Reading a nanobody interface one mutation at a time

How does a binder cover an oily patch when charged groups sit right beside it? Burying hydrocarbon is generally favorable, but taking water away from a charge is costly unless a polar partner replaces it. This site on a nitrogenase related protein from Methanococcus poses that problem, with leucine, isoleucine, valine and phenylalanine lying among acids and lysines.

Target sequence: MKIAIPILDEKTVCSHFGKTPFFMIFEVNENNEIIGSKKVGNSPCHGAAHETEQGHGGQGPGSTVQTLLSEGVNAVVFVNMGQRSVNALASVVELYQTSLEDVDAVLKEVLSGNLTKLN

Starting nanobody: QLQLVESGGGLVQAGGSLRLSCTASGSAYRMGWFRQGPGKEREFVASIRWYNGGTYYVDSVKGRFTISRDNAKNTLYLQMNSLKSEDTAVYYCAATRRVISSDSDHWGKGTRVTVSS

Residues are numbered sequentially along each chain, without an antibody numbering scheme. All structures and changes in binding here come from computation, not experiment. Each variant makes one mutation in the current lead, meaning the best-ranked nanobody so far, and is compared with it.

The binder's R97 lies against target E33 and shares a backbone hydrogen bond with target I34. What does R97H do?

Prediction: A large loss, with no reliable binding pose. Histidine is shorter and mostly neutral, so it probably makes a poorer neighbor for the glutamate.

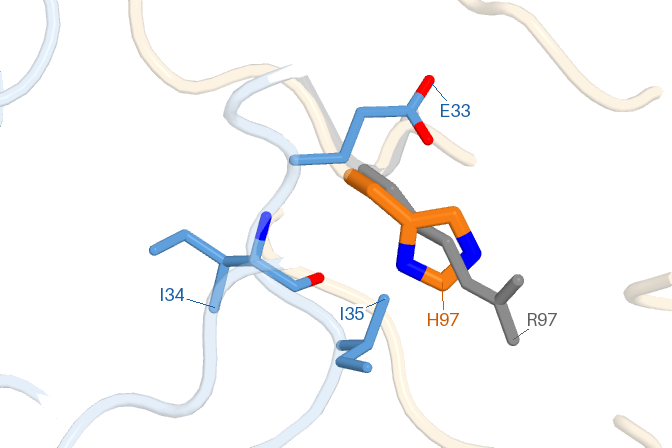
R97H near target E33, I34 and I35, with the old side chain gray, the new one orange and target residues blue. Each close-up shows one of several predicted models, with close polar atoms joined by dashes; the text goes by what most predictions agree on, which may be fewer bonds.

What about R97E, which reverses the charge facing target E33?

Prediction: The predicted loss is large, and the nanobody's placement is uncertain. Repulsion between two carboxylates is a plausible cause.

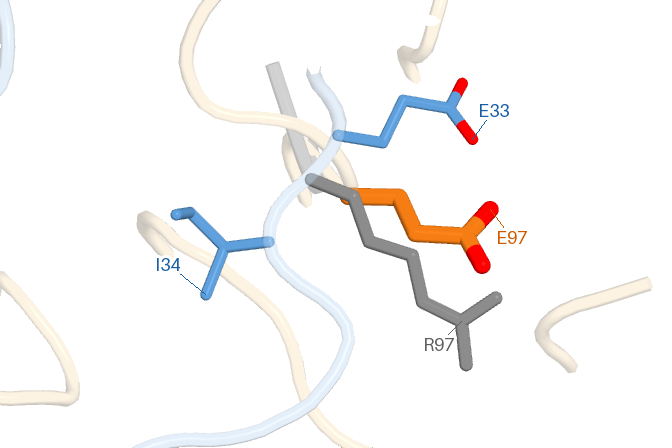
R97E laid onto the earlier design's pose, beside target E33 and I34.

R97K puts a different positive side chain next to target E33. How does it compare?

Prediction: A loss, though a smaller one, and again without a dependable pose. Charge seems to help, but arginine's reach and broad guanidinium group may matter too.

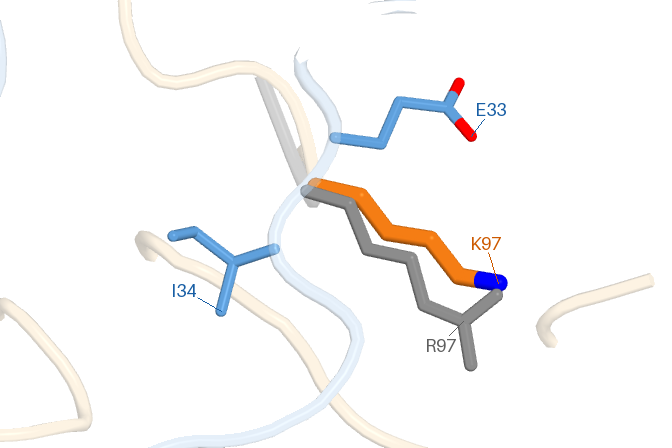
R97K with target E33 and I34.

Binder Y51 touches target F26, V103 and D104, and hydrogen bonds to both the backbone and side chain of D104. What happens with Y51E?

Prediction: This variant takes a large loss and finds no convincing pose. Glutamate gives up the aromatic surface and likely brings a negative charge too near D104.

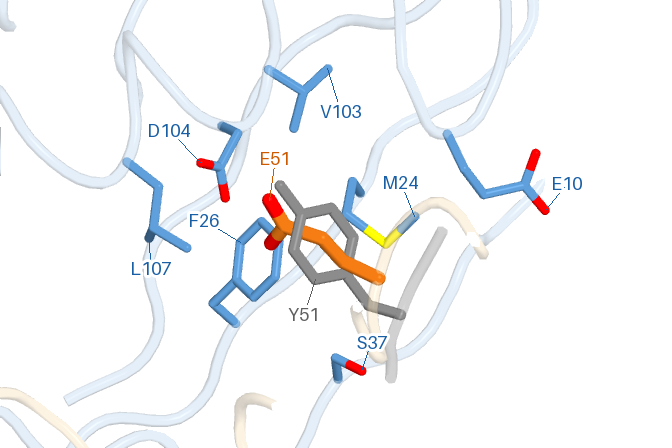
Y51E laid onto the earlier design's pose, among target residues including F26, V103 and D104.

Binder V99 nestles against target I34, L107, K108 and L111. How does V99D fare?

Prediction: A large loss, leaving the binding geometry unresolved. These mostly oily neighbors probably cannot repay the cost of stripping water from aspartate.

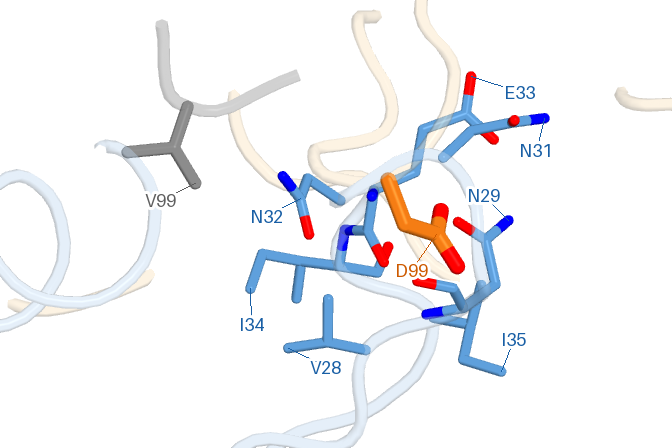
V99D laid onto the earlier design's pose, near target V28, N32, E33 and I34.

And V99Y, which offers the same four target residues an aromatic ring?

Prediction: Another large loss, with no trustworthy pose. Tyrosine may be too bulky for the space that valine occupies.

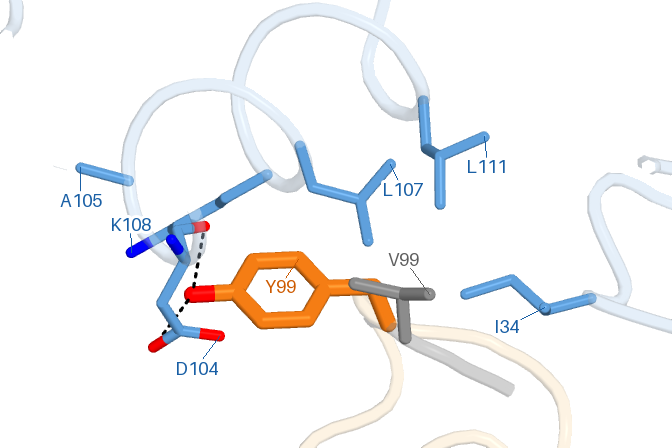
V99Y beside target I34, L107, K108 and L111.

Binder Y29 contacts target I34, D104 and L107, and hydrogen bonds to D104. What follows when Y29F removes its hydroxyl?

Prediction: One missing oxygen brings a large predicted loss and an uncertain pose. Since the ring remains, the hydrogen bond is the likely missing ingredient.

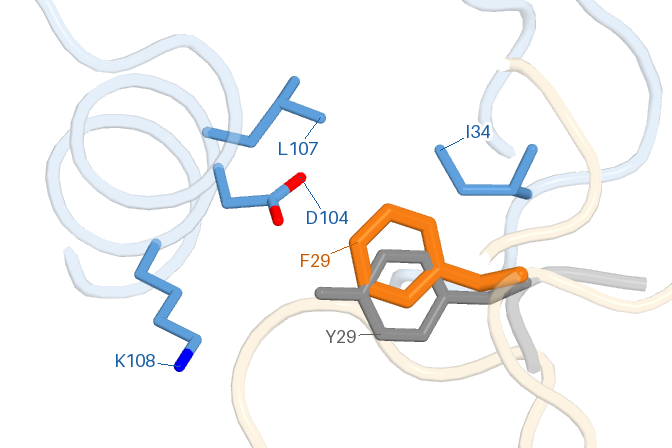
Y29F with target I34, D104, L107 and K108.

V99L adds one carbon to the side chain facing target I34, L107, K108 and L111. What is the effect?

Prediction: The loss is large, and no clear pose emerges. Leucine is amply hydrophobic, which points to shape: valine branches at the beta carbon, next to the backbone, while leucine branches one carbon farther out.

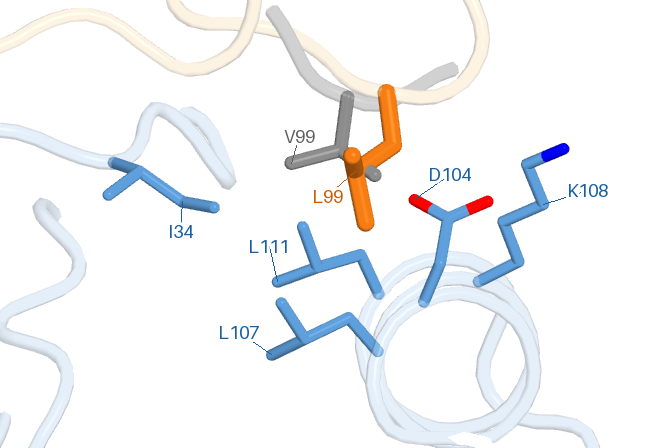
V99L among target I34, L107, K108 and L111.

Y29V swaps the tyrosine on target I34, D104 and L107 for a small hydrocarbon. Where does it rank?

Prediction: Far below the current lead, a large loss with no settled pose. Valine cannot make the side-chain hydrogen bond and presumably covers less surface.

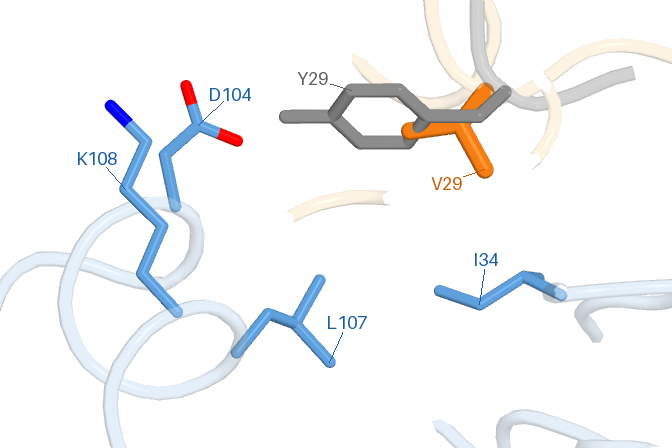
Y29V near target I34, D104, L107 and K108.

Binder I100 rests on target K108 alone. What comes of I100L, which rearranges the same atoms?

Prediction: A gain, and this variant becomes the current lead. L100 keeps K108 and also reaches target L111 and S112. Moving the branch outward appears to spread the side chain across more of the target's helix.

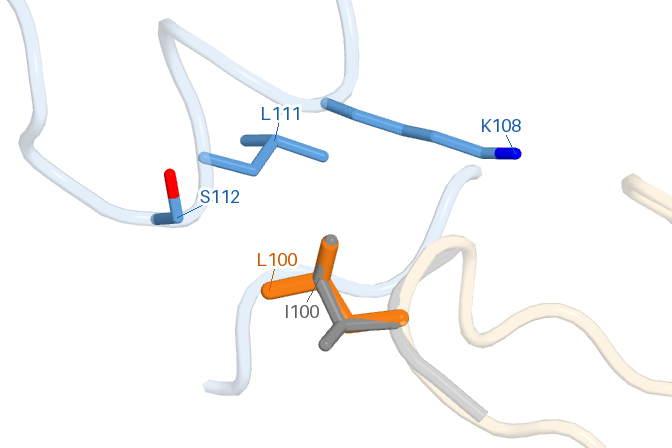
I100L with target K108, L111 and S112.

In this lead, R97 leans on target E33 and I34 and keeps its backbone bond to I34. How does R97Y do?

Prediction: It suffers a large loss, and the complex cannot be placed reliably. A neutral ring is probably a poor substitute for a flexible cation beside E33.

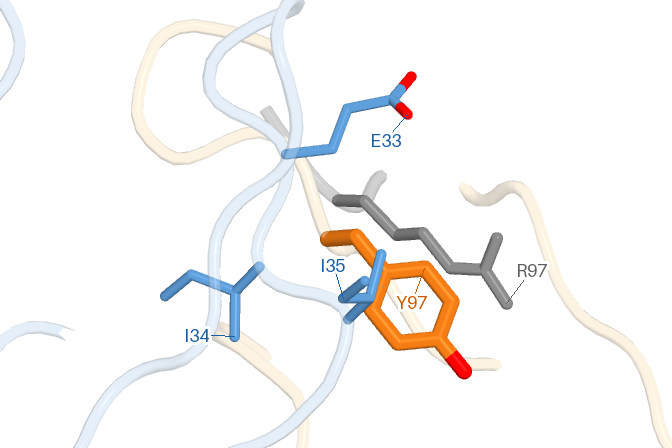
R97Y beside target E33, I34 and I35.

Binder G54 has no consistent contact with the target. Does G54S change anything?

Prediction: The result is a predicted gain, so G54S joins I100L in the current lead. The serine only grazes target K11, too little to explain the result. It might restrain a flexible binder loop, but that is conjecture.

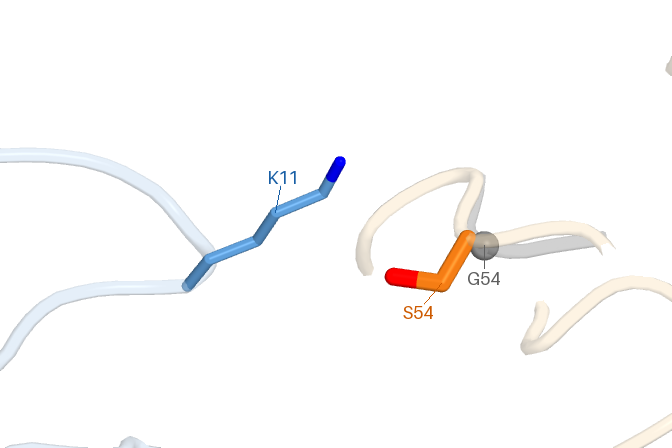
G54S near target K11.

With those two mutations in place, binder R97 still touches target E33 and bonds to the I34 backbone. What does R97H do in this setting?

Prediction: A loss, milder than in the starting design. Histidine now keeps both contacts, so the shortfall may reflect its weaker charge. The rest of the interface perhaps holds the pose better than before.

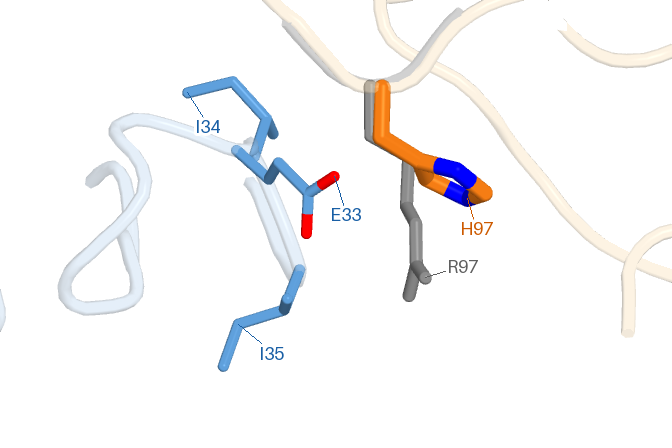
R97H with target E33, I34 and I35.

Binder R49 forms a salt bridge with target D104, but also sits near the like charge of target K108. How does R49F shift the balance?

Prediction: Toward a large loss. F49 hardly reaches D104, and binder Y51 loses contact with target V103. The salt bridge appears to be worth more than any relief from repulsion.

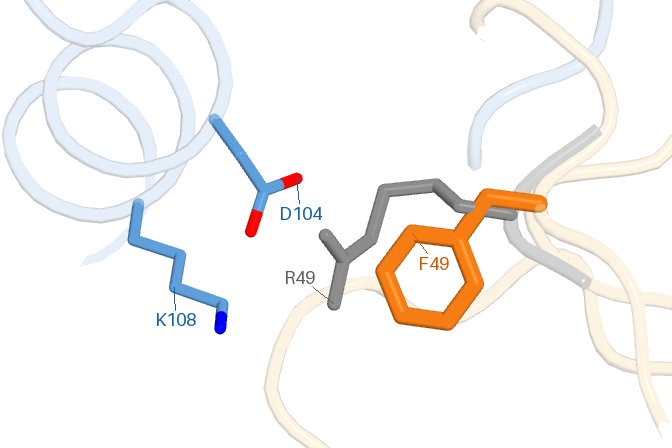
R49F beside target D104 and K108.

Binder V99 still meets target I34, L107, K108 and L111. What about V99I?

Prediction: A gain, and V99I is carried into the current lead. I99 trades K108 for target V28, keeps the other three, and adds a backbone hydrogen bond with target N32. Elsewhere, binder S27 gains a hydrogen bond to the backbone of target I35 and binder Y29 gains one to K108, while binder R98 loses a salt bridge with target E33. Unlike leucine, isoleucine adds a carbon while preserving valine's beta branch, which likely suits both the space and the backbone conformation.

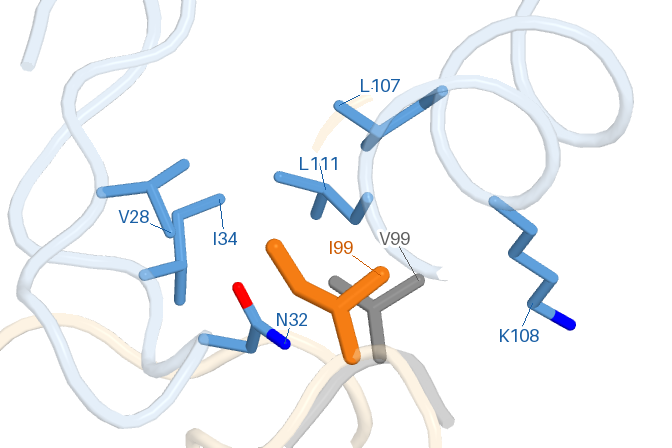
V99I among target V28, N32, I34, L107, K108 and L111.

Binder S102 makes no lasting contact with the target. What does a negative charge do here, in S102E?

Prediction: Essentially no change, and the mutation is not kept. The glutamate also stays clear of the target, presumably facing water.

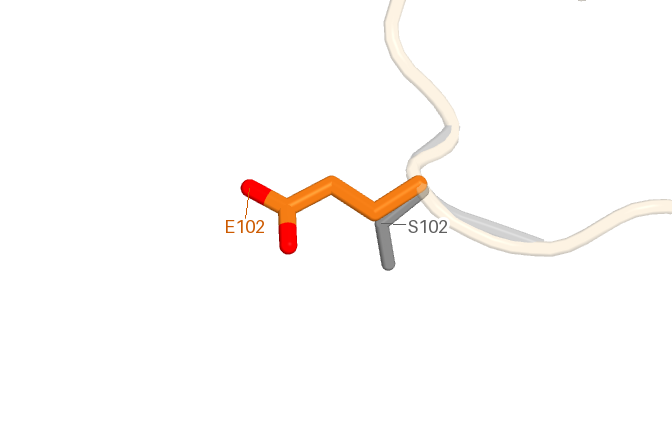
S102E, with no target residue close enough to draw.

Binder N52 sits against E10 and K11 in a target loop. How is N52W received?

Prediction: With a large loss and no well-defined pose. Tryptophan may be too big and too oily for this charged spot.

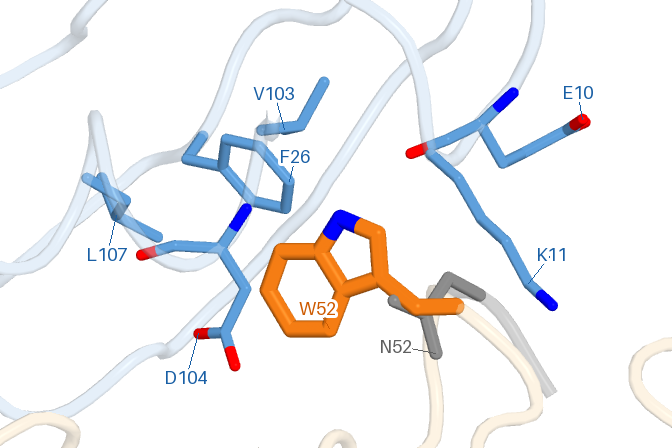
N52W near target residues including E10, K11 and F26.

Binder Y29 now touches target I34, D104 and K108, hydrogen bonding to the latter two. What does Y29L bring?

Prediction: A large loss follows, and the pose becomes doubtful. Like phenylalanine and valine, leucine lacks the hydroxyl that these charged neighbors seem to favor.

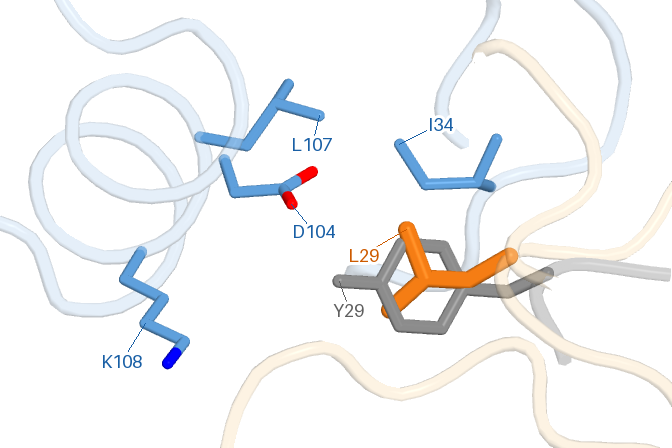
Y29L with target I34, D104, L107 and K108.

N52T places another small polar residue against target E10 and K11. How does it compare?

Prediction: The predicted loss is large. T52 only brushes target E10, K11 and D104. Binder Y51 leaves target V103 and picks up I34 and S37, and the hydrogen bonds from binder S27 to target I35 and binder Y29 to target K108 disappear. Asparagine's particular shape may help seat the wider interface.

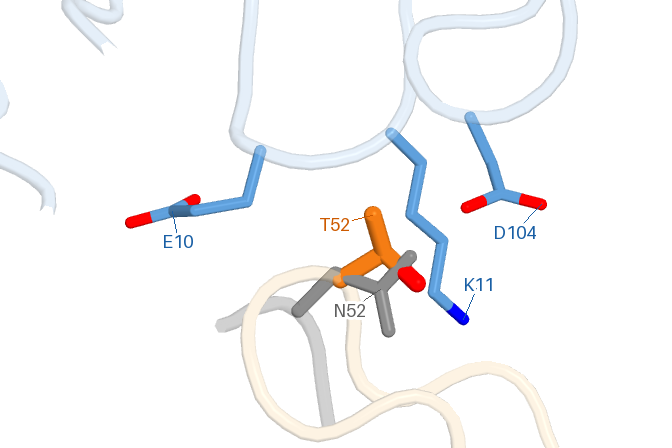
N52T beside target E10, K11 and D104.

The best design overall carries G54S, V99I and I100L. It shows a large predicted gain over the start, and its interface is modelled with confidence.

Final nanobody: QLQLVESGGGLVQAGGSLRLSCTASGSAYRMGWFRQGPGKEREFVASIRWYNGSTYYVDSVKGRFTISRDNAKNTLYLQMNSLKSEDTAVYYCAATRRILSSDSDHWGKGTRVTVSS

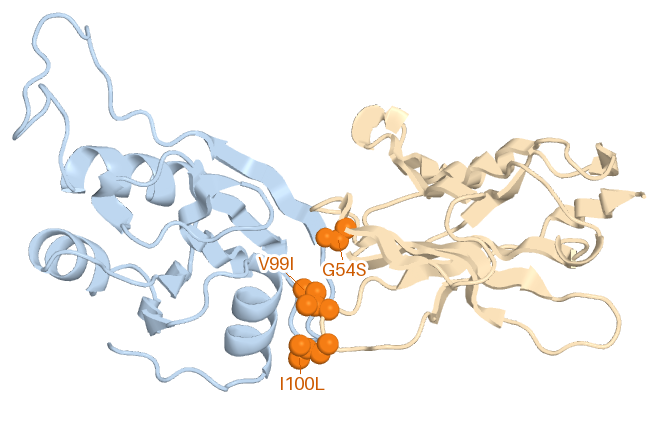
The whole final complex, with the target pale blue, the binder pale orange and the side chains that differ from the start as orange spheres.

What does this target want from a binder? Around target D104, the predictions favor a set of polar partners: a salt bridge from binder R49 and hydrogen bonds from Y29 and Y51, whose rings also cover nearby hydrophobic surface. They favor arginine at binder position 97, which in the final model forms a salt bridge with target E33 while its backbone pairs with I34. By the target's E10 and K11 loop, they prefer asparagine at binder position 52 and, for less clear reasons, serine over glycine at 54.

On the oily patch, the predictions turn on shape. Binder position 99 does best with beta-branched isoleucine against target V28, I34, L107 and L111, while position 100 prefers leucine against target K108 and L111. They argue against aspartate, tyrosine or leucine at binder position 99, acids at 51 or 97, tryptophan or threonine at 52, and giving up the hydroxyl at 29 or the arginines at 49 and 97.